Reading a nanobody interface on a PTS EIIB domain

The target is a PTS EIIB type-1 domain-containing protein from Conservatibacter flavescens, possibly just one domain of it. The site spans strand residues and the face of a neighbouring helix.

Target sequence: MDYALIAKTLIEHLGGKENITALTHCATRIRVVPNDEEKINKAQIEKIASVKGLFSMTRQYQIIFGVGVVNKVYNALLAQLNEN

Starting nanobody, 125 residues: QVQLVESGGGSVQAGGSLRLSCVASGDTDSIETFGWFRQAPGKEREGVAALIKYNGKTYYADSVKGRFTVSLDNAKNTVYLQMNSLKPEDTALYYCAASGWVVFKFPHESNFQYWGQGTQVTVSA

Computed backbone of the complex, before any changes:
């Protein structure tokens, strides 16, 4: 599974690096706070391999992955967000 | 659970320096971001500085840039705020804060789940 490609695709459909203001994770979910919710492409996120679901809450999106996948996707996200 | 204990506050003349310390204990592995906030009497609490644990990136309020430095001693779970060239307007109660979120811009206080009790800094003219 190409976690770097999954992370790159997530960043694109979350509206780019500038649209991601905060990030955390739990055992099955990556949690993201966007700057502008209008830039989130929900349909494309749901098509990503390994994505089990996508939920919105007040000022937050939760992207569900399987157990054991979340940490790898999360670390790939941090690496790509740190490239600036 | 995370506990934060600040120290190092006090009184100093304008132009002086102080170093604040904040010792974190409990589930410190869950912390991704440390922040320093301050509240002057009759004013809203405002962000001063933040440090992102995983990459060491720092953020500063415009009013303190070039004068204040935030740093982390990861082995001691202690975050510091070095305050130089202090001005009377820096007088405030300074809070240490911690978050399980990584932030990618200057954080708002709502990003933080854990707070210390505060340490007073008084700068006299």
């Amino acid at each position: 599974m190409d976690y770097a490609l999954i992370a790159k695709t997530l960043i694109e459909h979350l509206g780019g690096k500038e649209n991601i203001t905060a990030l955390t994770h739990c055992a099955t979910r990556i949690r993201v706070v966007p700057n502008d919710e209008e830039k989130i492409n929900k349909a494309q996120i749901e098509k990503i391999a390994s994505v089990k679901g996508l939920f919105s809450m007040t000022r937050q999106y939760q992207i569900i992955f399987g157990v054991g996948v979340v940490n790898k996707v999360y670390n790939a996200l941090l690496a790509q967000l740190n490239e600036n | 659970q995370v506990q934060l204990v600040e120290s190092g506050g006090g009184s100093v003349q304008a132009g002086g320096s102080l170093r604040l310390s904040c010792v974190a204990s409990g589930d410190t592995d869950s912390i991704e971001t440390f922040g320093w906030f301050r509240q002057a009497p009759g004013k809203e609490r405002e962000g001063v500085a933040a440090l992102i644990k995983y990459n060491g990136k720092t953020y500063y309020a415009d009013s303190v840039k070039g004068r204040f430095t935030v740093s982390l001693d990861n082995a001691k779970n202690t975050v510091y705020l070095q305050m130089n060239s202090l001005k009377p307007e820096d007088t405030a109660l300074y809070y240490c804060a911690a978050s399980g979120w990584v932030v990618f811009k200057f954080p708002h206080e709502s990003n933080f789940q854990y707070w210390g009790q505060g340490t007073q800094v008084t700068v006299s003219a």

Both chains are numbered sequentially, without an antibody numbering scheme. Every structure here is computed, and every verdict on binding is drawn from those models rather than measured.

The binder's CDR3 lies along target residues T21 to T24, with binder G100, V102 and F104 making backbone hydrogen bonds, while CDR2 meets the helix at target L78 and N82. Each candidate carries replacements in the binder and is compared with the parent, the best design so far.

In CDR2, binder Y54 rests against target L78 and hydrogen-bonds to its backbone. Does Y54V help or hurt?

Result: it hurts predicted binding. Valine makes no lasting contact, probably because it is too short to reach the helix and has no hydroxyl to offer.

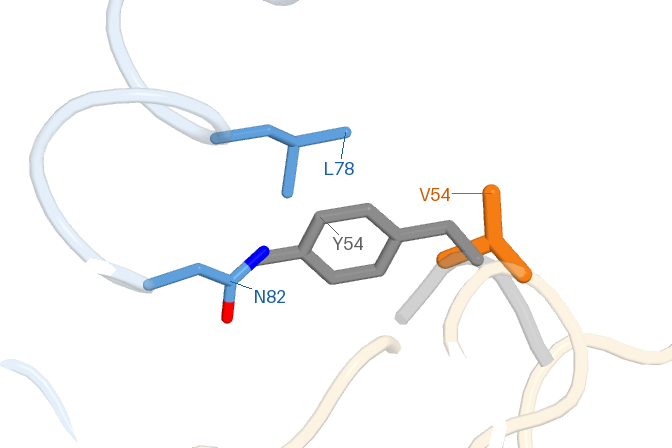
Y54V near target L78 and N82, with the old side chain gray, the new one orange and target residues blue. Throughout, dashed lines are the polar contacts of just the one model drawn; the discussion ignores those that don't recur across predictions.

Binder E32, in CDR1, only grazes target Y74. Does E32Y loosen the hold on the target?

Result: yes, the predicted hold is greatly reduced, and the complex cannot be modelled with confidence. So light a contact hardly explains this, though the ring may be too bulky here.

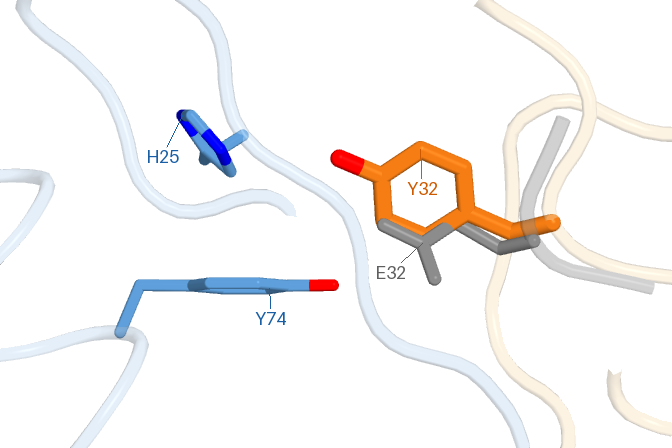
E32Y near target H25 and Y74.

Binder W101, in CDR3, covers target A22, L23, T24, R31, V32, V33 and Q60. Taking it together with Y54 on the helix, does Y54F/W101M weaken or strengthen binding?

Result: predicted binding weakens greatly. F54 still leans on target L78 but cannot make the hydrogen bond, and M101 loses target R31, V32 and Q60. Either loss could matter, and this pair cannot separate them.

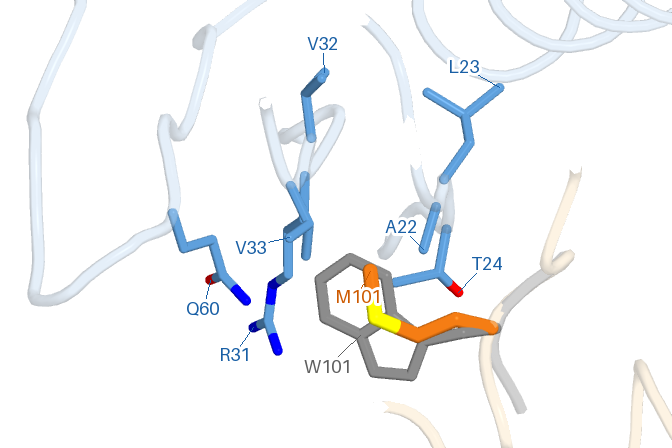
W101M among target A22 to T24, R31 to V33 and Q60.

Suppose that broad patch on the strands meets a different aromatic ring. What does W101Y do to binding strength?

Result: predicted strength decreases. Tyrosine keeps most of the patch and hydrogen-bonds to target Q60, but loses target V32. Binder Y54 takes over the bond to target N82 from binder N55, and binder F104 gains target L78. These gains apparently cannot make up for the smaller ring.

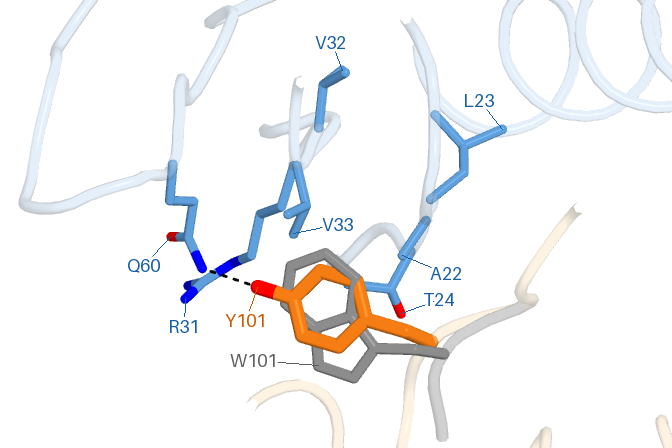
W101Y among target A22 to T24, R31 to V33 and Q60.

In CDR3, the backbone of G100 bonds to target T24, while binder V103 brushes target T21 and A22. Does G100L/V103G make a weaker binder?

Result: yes, far weaker in prediction, with no reliable placement on the target. Adding bulk at 100 might crowd the strand, and glycine at 103 might slacken the loop, but neither is tested alone.

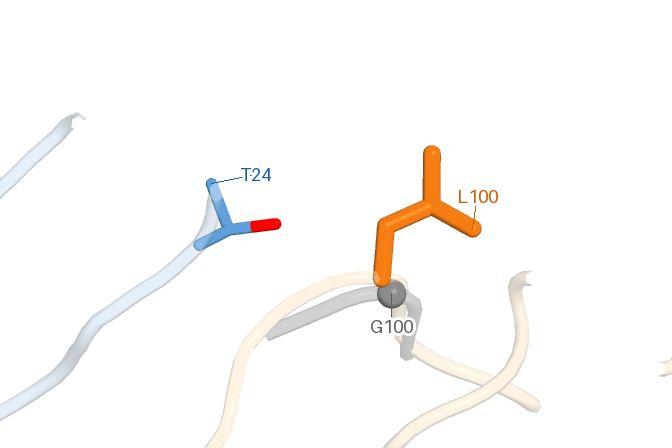
G100L beside target T24.

Return to binder W101, spread across the target's strands. How does W101H affect the bound state?

Result: the modelled bound state is strongly destabilised, leaving no trustworthy arrangement to inspect. Histidine is smaller and more polar than tryptophan, and probably covers this partly hydrophobic patch poorly.

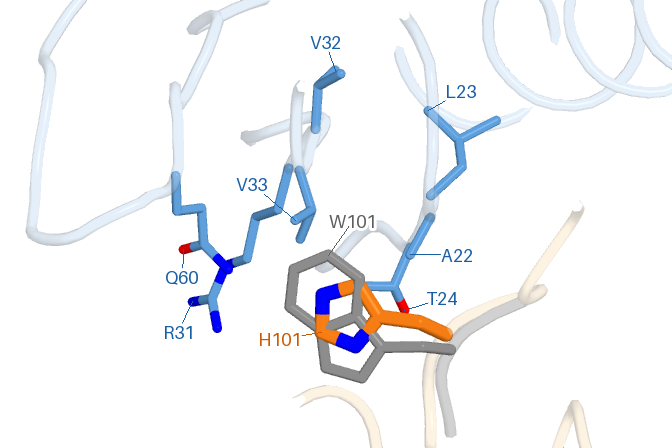
W101H with target A22 to T24, R31 to V33 and Q60.

Binder H108, further along CDR3, has no stable contact with the target. Is H108Y a help or a hindrance?

Result: neither, with predicted binding about the same. Tyrosine finds no steady partner either, and the parent stays.

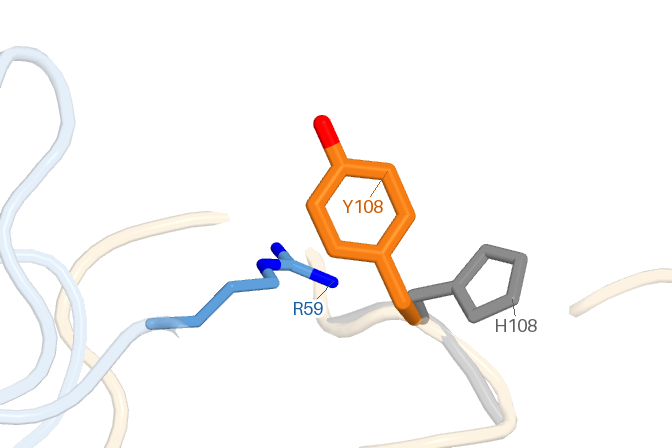
H108Y near target R59.

Consider again binder E32, at the edge of target Y74. Does E32W reduce the hold?

Result: yes, the predicted hold falls sharply, and no dependable pose emerges. As with tyrosine, added bulk or the lost carboxylate could be responsible.

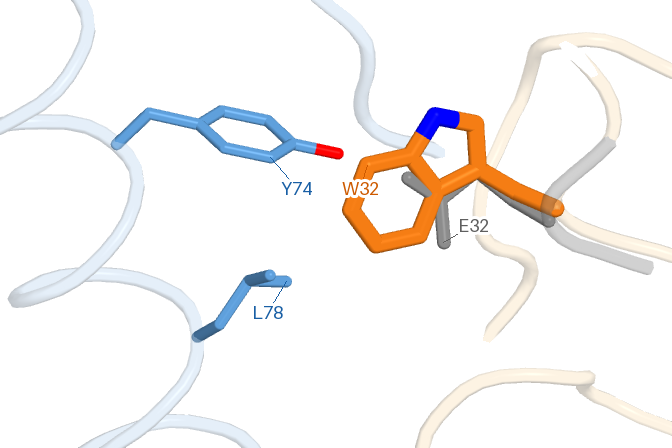
E32W near target Y74 and L78.

Binder V103 touches target T21 and A22 only lightly. Will V103I weaken or strengthen binding?

Result: predicted binding strengthens, and this candidate becomes the parent. Isoleucine makes the same faint contacts, while binder V102 loses its packing on target L78 and binder F104 loses target A22 and L23. The contacts do not explain the gain; perhaps the larger branched side chain steadies the loop.

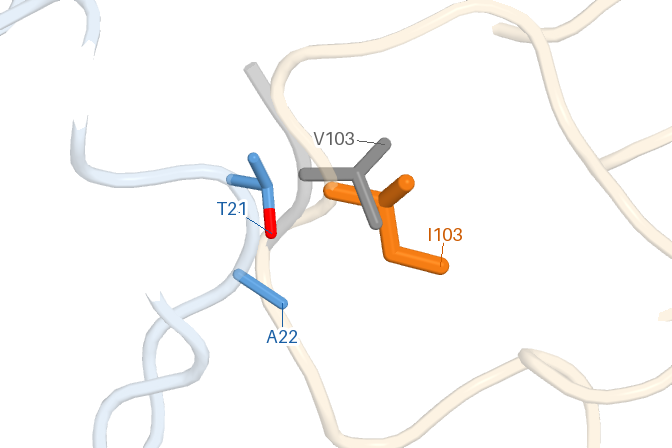
V103I beside target T21 and A22.

Binder S110, in CDR3, has no regular partner on the target. What is the impact of S110E on binding strength?

Result: predicted strength is essentially unaffected, so the parent stays. Glutamate just reaches target R59, presumably too fleetingly for the opposite charges to count.

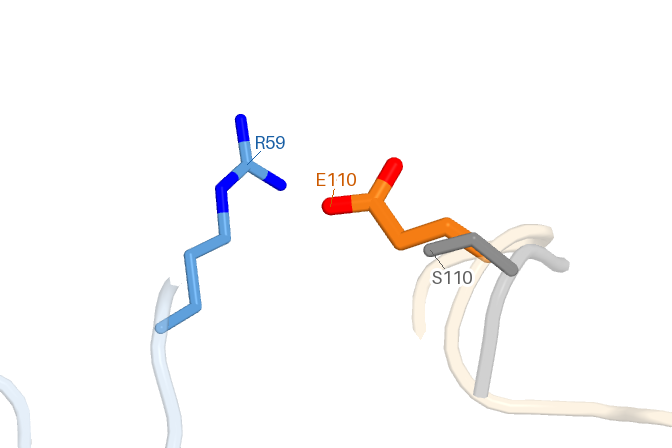
S110E near target R59.

Binder W101 still covers its patch, and I103 skims target T21 and A22. Is W101F/I103V a weaker binder?

Result: yes, it is predicted to be weaker. F101 misses target V32 and Q60, while V103 keeps the faint contacts. Among other shifts, binder Y54 trades its bond to target L78 for one to N82, which binder N55 releases. The smaller ring may contribute, but this candidate also undoes the previous gain.

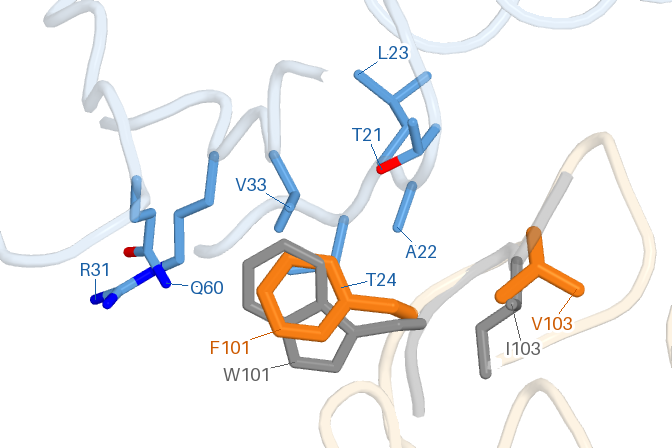
W101F/I103V with target T21 to T24, R31, V33 and Q60.

Binder H108 still makes no sustained contact. How would you describe the effect of H108F on the bound state?

Result: the modelled bound state is about as stable as before, and the parent is retained. Phenylalanine also stays clear of the target.

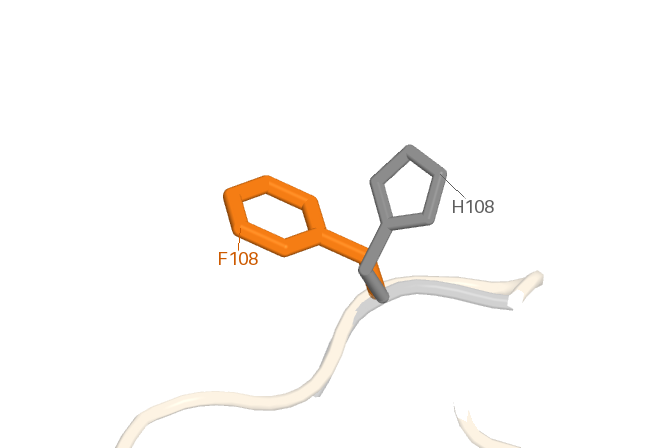
H108F, with no target residue close enough to be drawn.

In the current parent, binder E32 hydrogen-bonds to target Y74. Does E32L help or hurt?

Result: it hurts predicted binding badly. Leucine merely brushes target L23, T24 and Y74, and cannot form that bond. Since a modest side chain fares as poorly as the large rings, the common cause is probably loss of the polar carboxylate rather than bulk alone.

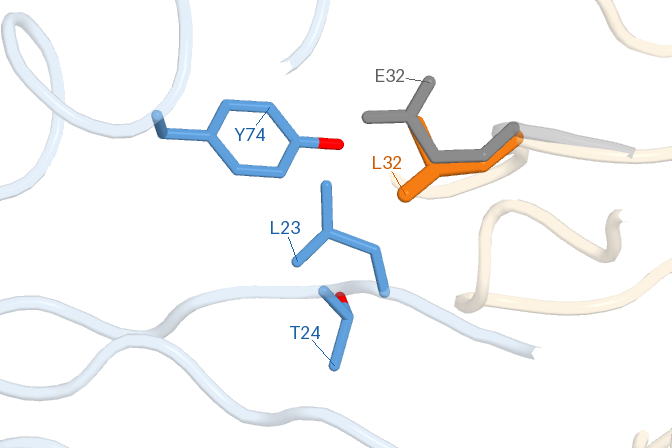
E32L near target L23, T24 and Y74.

Binder N55 hydrogen-bonds to target N82. Binder F104 sits against target I20, T21 and L81, and pairs its backbone with T21. Does N55F/F104Y lessen the hold?

Result: yes, the predicted hold is much reduced, and the binder's position becomes uncertain. Phenylalanine cannot reproduce the asparagine's hydrogen bond, but this candidate alone cannot assign the blame.

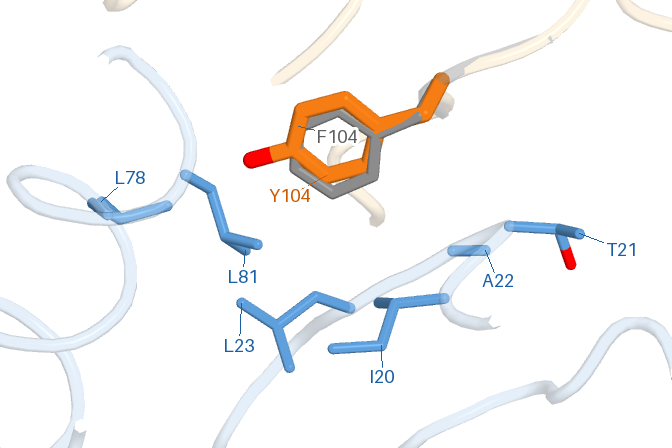
F104Y with target I20 to L23, L78 and L81.

Now take binder F104 by itself, between target I20, T21 and L81. Does F104R weaken or strengthen binding?

Result: neither; predicted binding holds roughly steady, and the parent stays. Arginine keeps those contacts, adds target L23 and bonds to the backbone of target K17 and I20, while binder V102 gains packing on target L23 and L78. The cost of shedding water from a charged group may offset these additions.

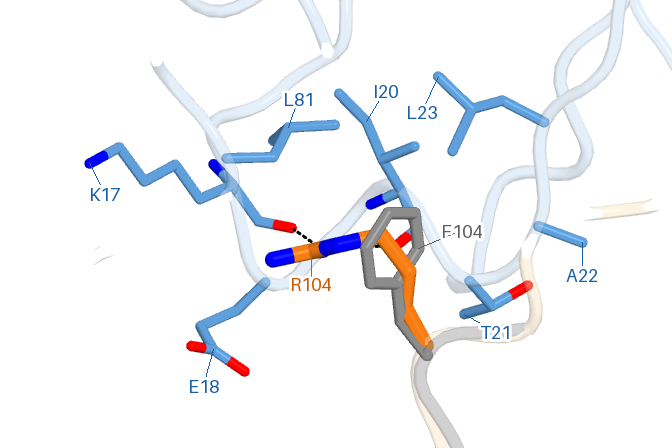
F104R with target K17, E18, I20 to L23 and L81.

Binder W101 covers the same strand residues now that I103 is present. What does W101Y do to binding strength in this parent?

Result: predicted strength decreases steeply. Tyrosine again bonds to target Q60 and loses target V32. Binder Y54 switches its hydrogen bond from target L78 to N82, and nearby CDR3 residues gain some packing. Once more, a new polar contact seems a poor exchange for tryptophan's breadth.

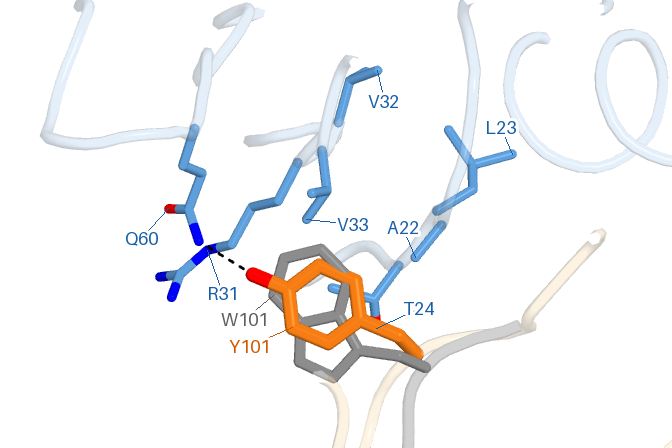
W101Y with target A22 to T24, R31 to V33 and Q60.

Recall binder N55's bond to target N82, and binder F104's seat against target I20, T21 and L81. Does N55T/F104W give a weaker binder?

Result: yes, a much weaker one in prediction, without a convincing docked arrangement. Threonine may fall short of target N82, or tryptophan may crowd its neighbours; the effects are entangled.

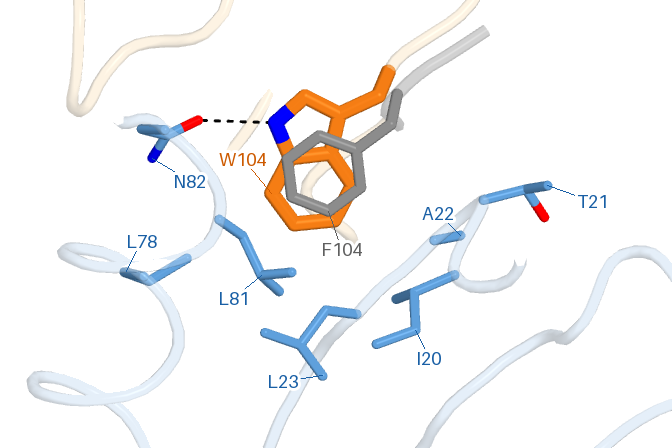
F104W with target I20 to L23, L78, L81 and N82.

Suppose the patch under binder W101 is offered a branched aliphatic side chain. How does W101L affect the bound state?

Result: the modelled bound state is severely destabilised. Leucine reaches only target A22, T24 and V33. Binder F104 gains some packing, but binder Y54 and N55 lose their original hydrogen bonds, with Y54 turning to target N82. Hydrophobicity without a broad ring appears insufficient.

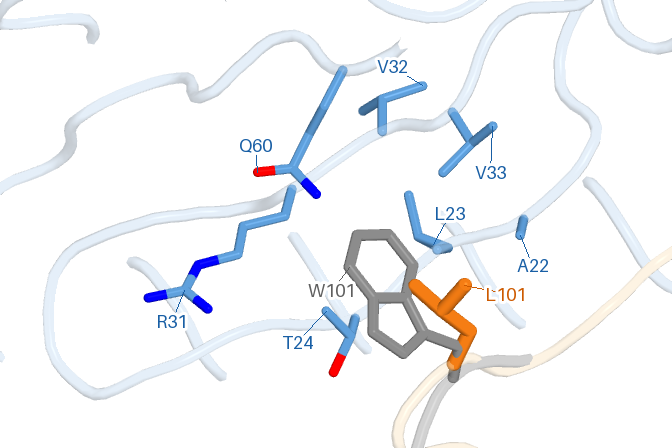
W101L among target A22 to T24, R31 to V33 and Q60.

Binder F104 lies against target I20, T21 and L81, while binder H108 has no steady partner. Does F104Y/H108F help or hurt?

Result: it helps predicted binding, and both replacements are kept. Y104 retains the backbone bond to target T21 and packing on T21 and L81, but loses I20; F108 remains unengaged. These contacts leave the gain unexplained. H108F alone was neutral, which points to tyrosine or to the combination, and makes N55F the likelier culprit in the earlier N55F/F104Y.

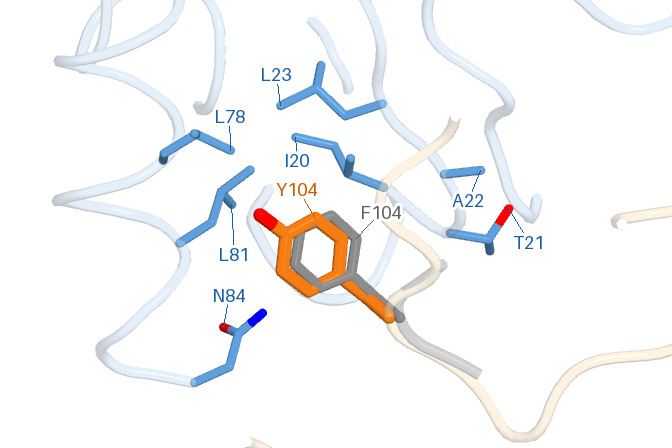
F104Y with target I20 to L23, L78, L81 and N84.

The best design overall is therefore V103I/F104Y/H108F, which has a confidently modelled interface and is predicted to bind better than the start.

Final sequence: QVQLVESGGGSVQAGGSLRLSCVASGDTDSIETFGWFRQAPGKEREGVAALIKYNGKTYYADSVKGRFTVSLDNAKNTVYLQMNSLKPEDTALYYCAASGWVIYKFPFESNFQYWGQGTQVTVSA

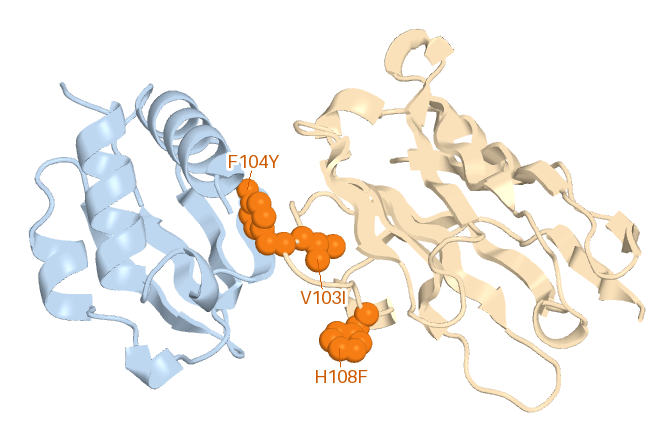
The final complex, with the target pale blue, the binder pale orange and side chains that differ from the start as orange spheres.

What does this target want from a binder? The predictions favor a CDR3 whose backbone at G100, V102 and position 104 bonds to target T24, L23 and T21, with tryptophan at 101 spanning the strands. They favor isoleucine over valine at 103, and tyrosine at 104 when paired with F108, although phenylalanine and arginine are also tolerated at 104. Binder K105, never varied, ends up against target T21 and bonded to target N35.

Around the helix, the predictions favor keeping binder Y54 on target L78, binder E32 near target Y74 and, less certainly, binder N55 on target N82. Single replacements at binder 108 and 110 make little difference. The choices to avoid are smaller side chains at 101, hydrophobic or aromatic ones at 32, valine at 54, and the pairing of leucine at 100 with glycine at 103.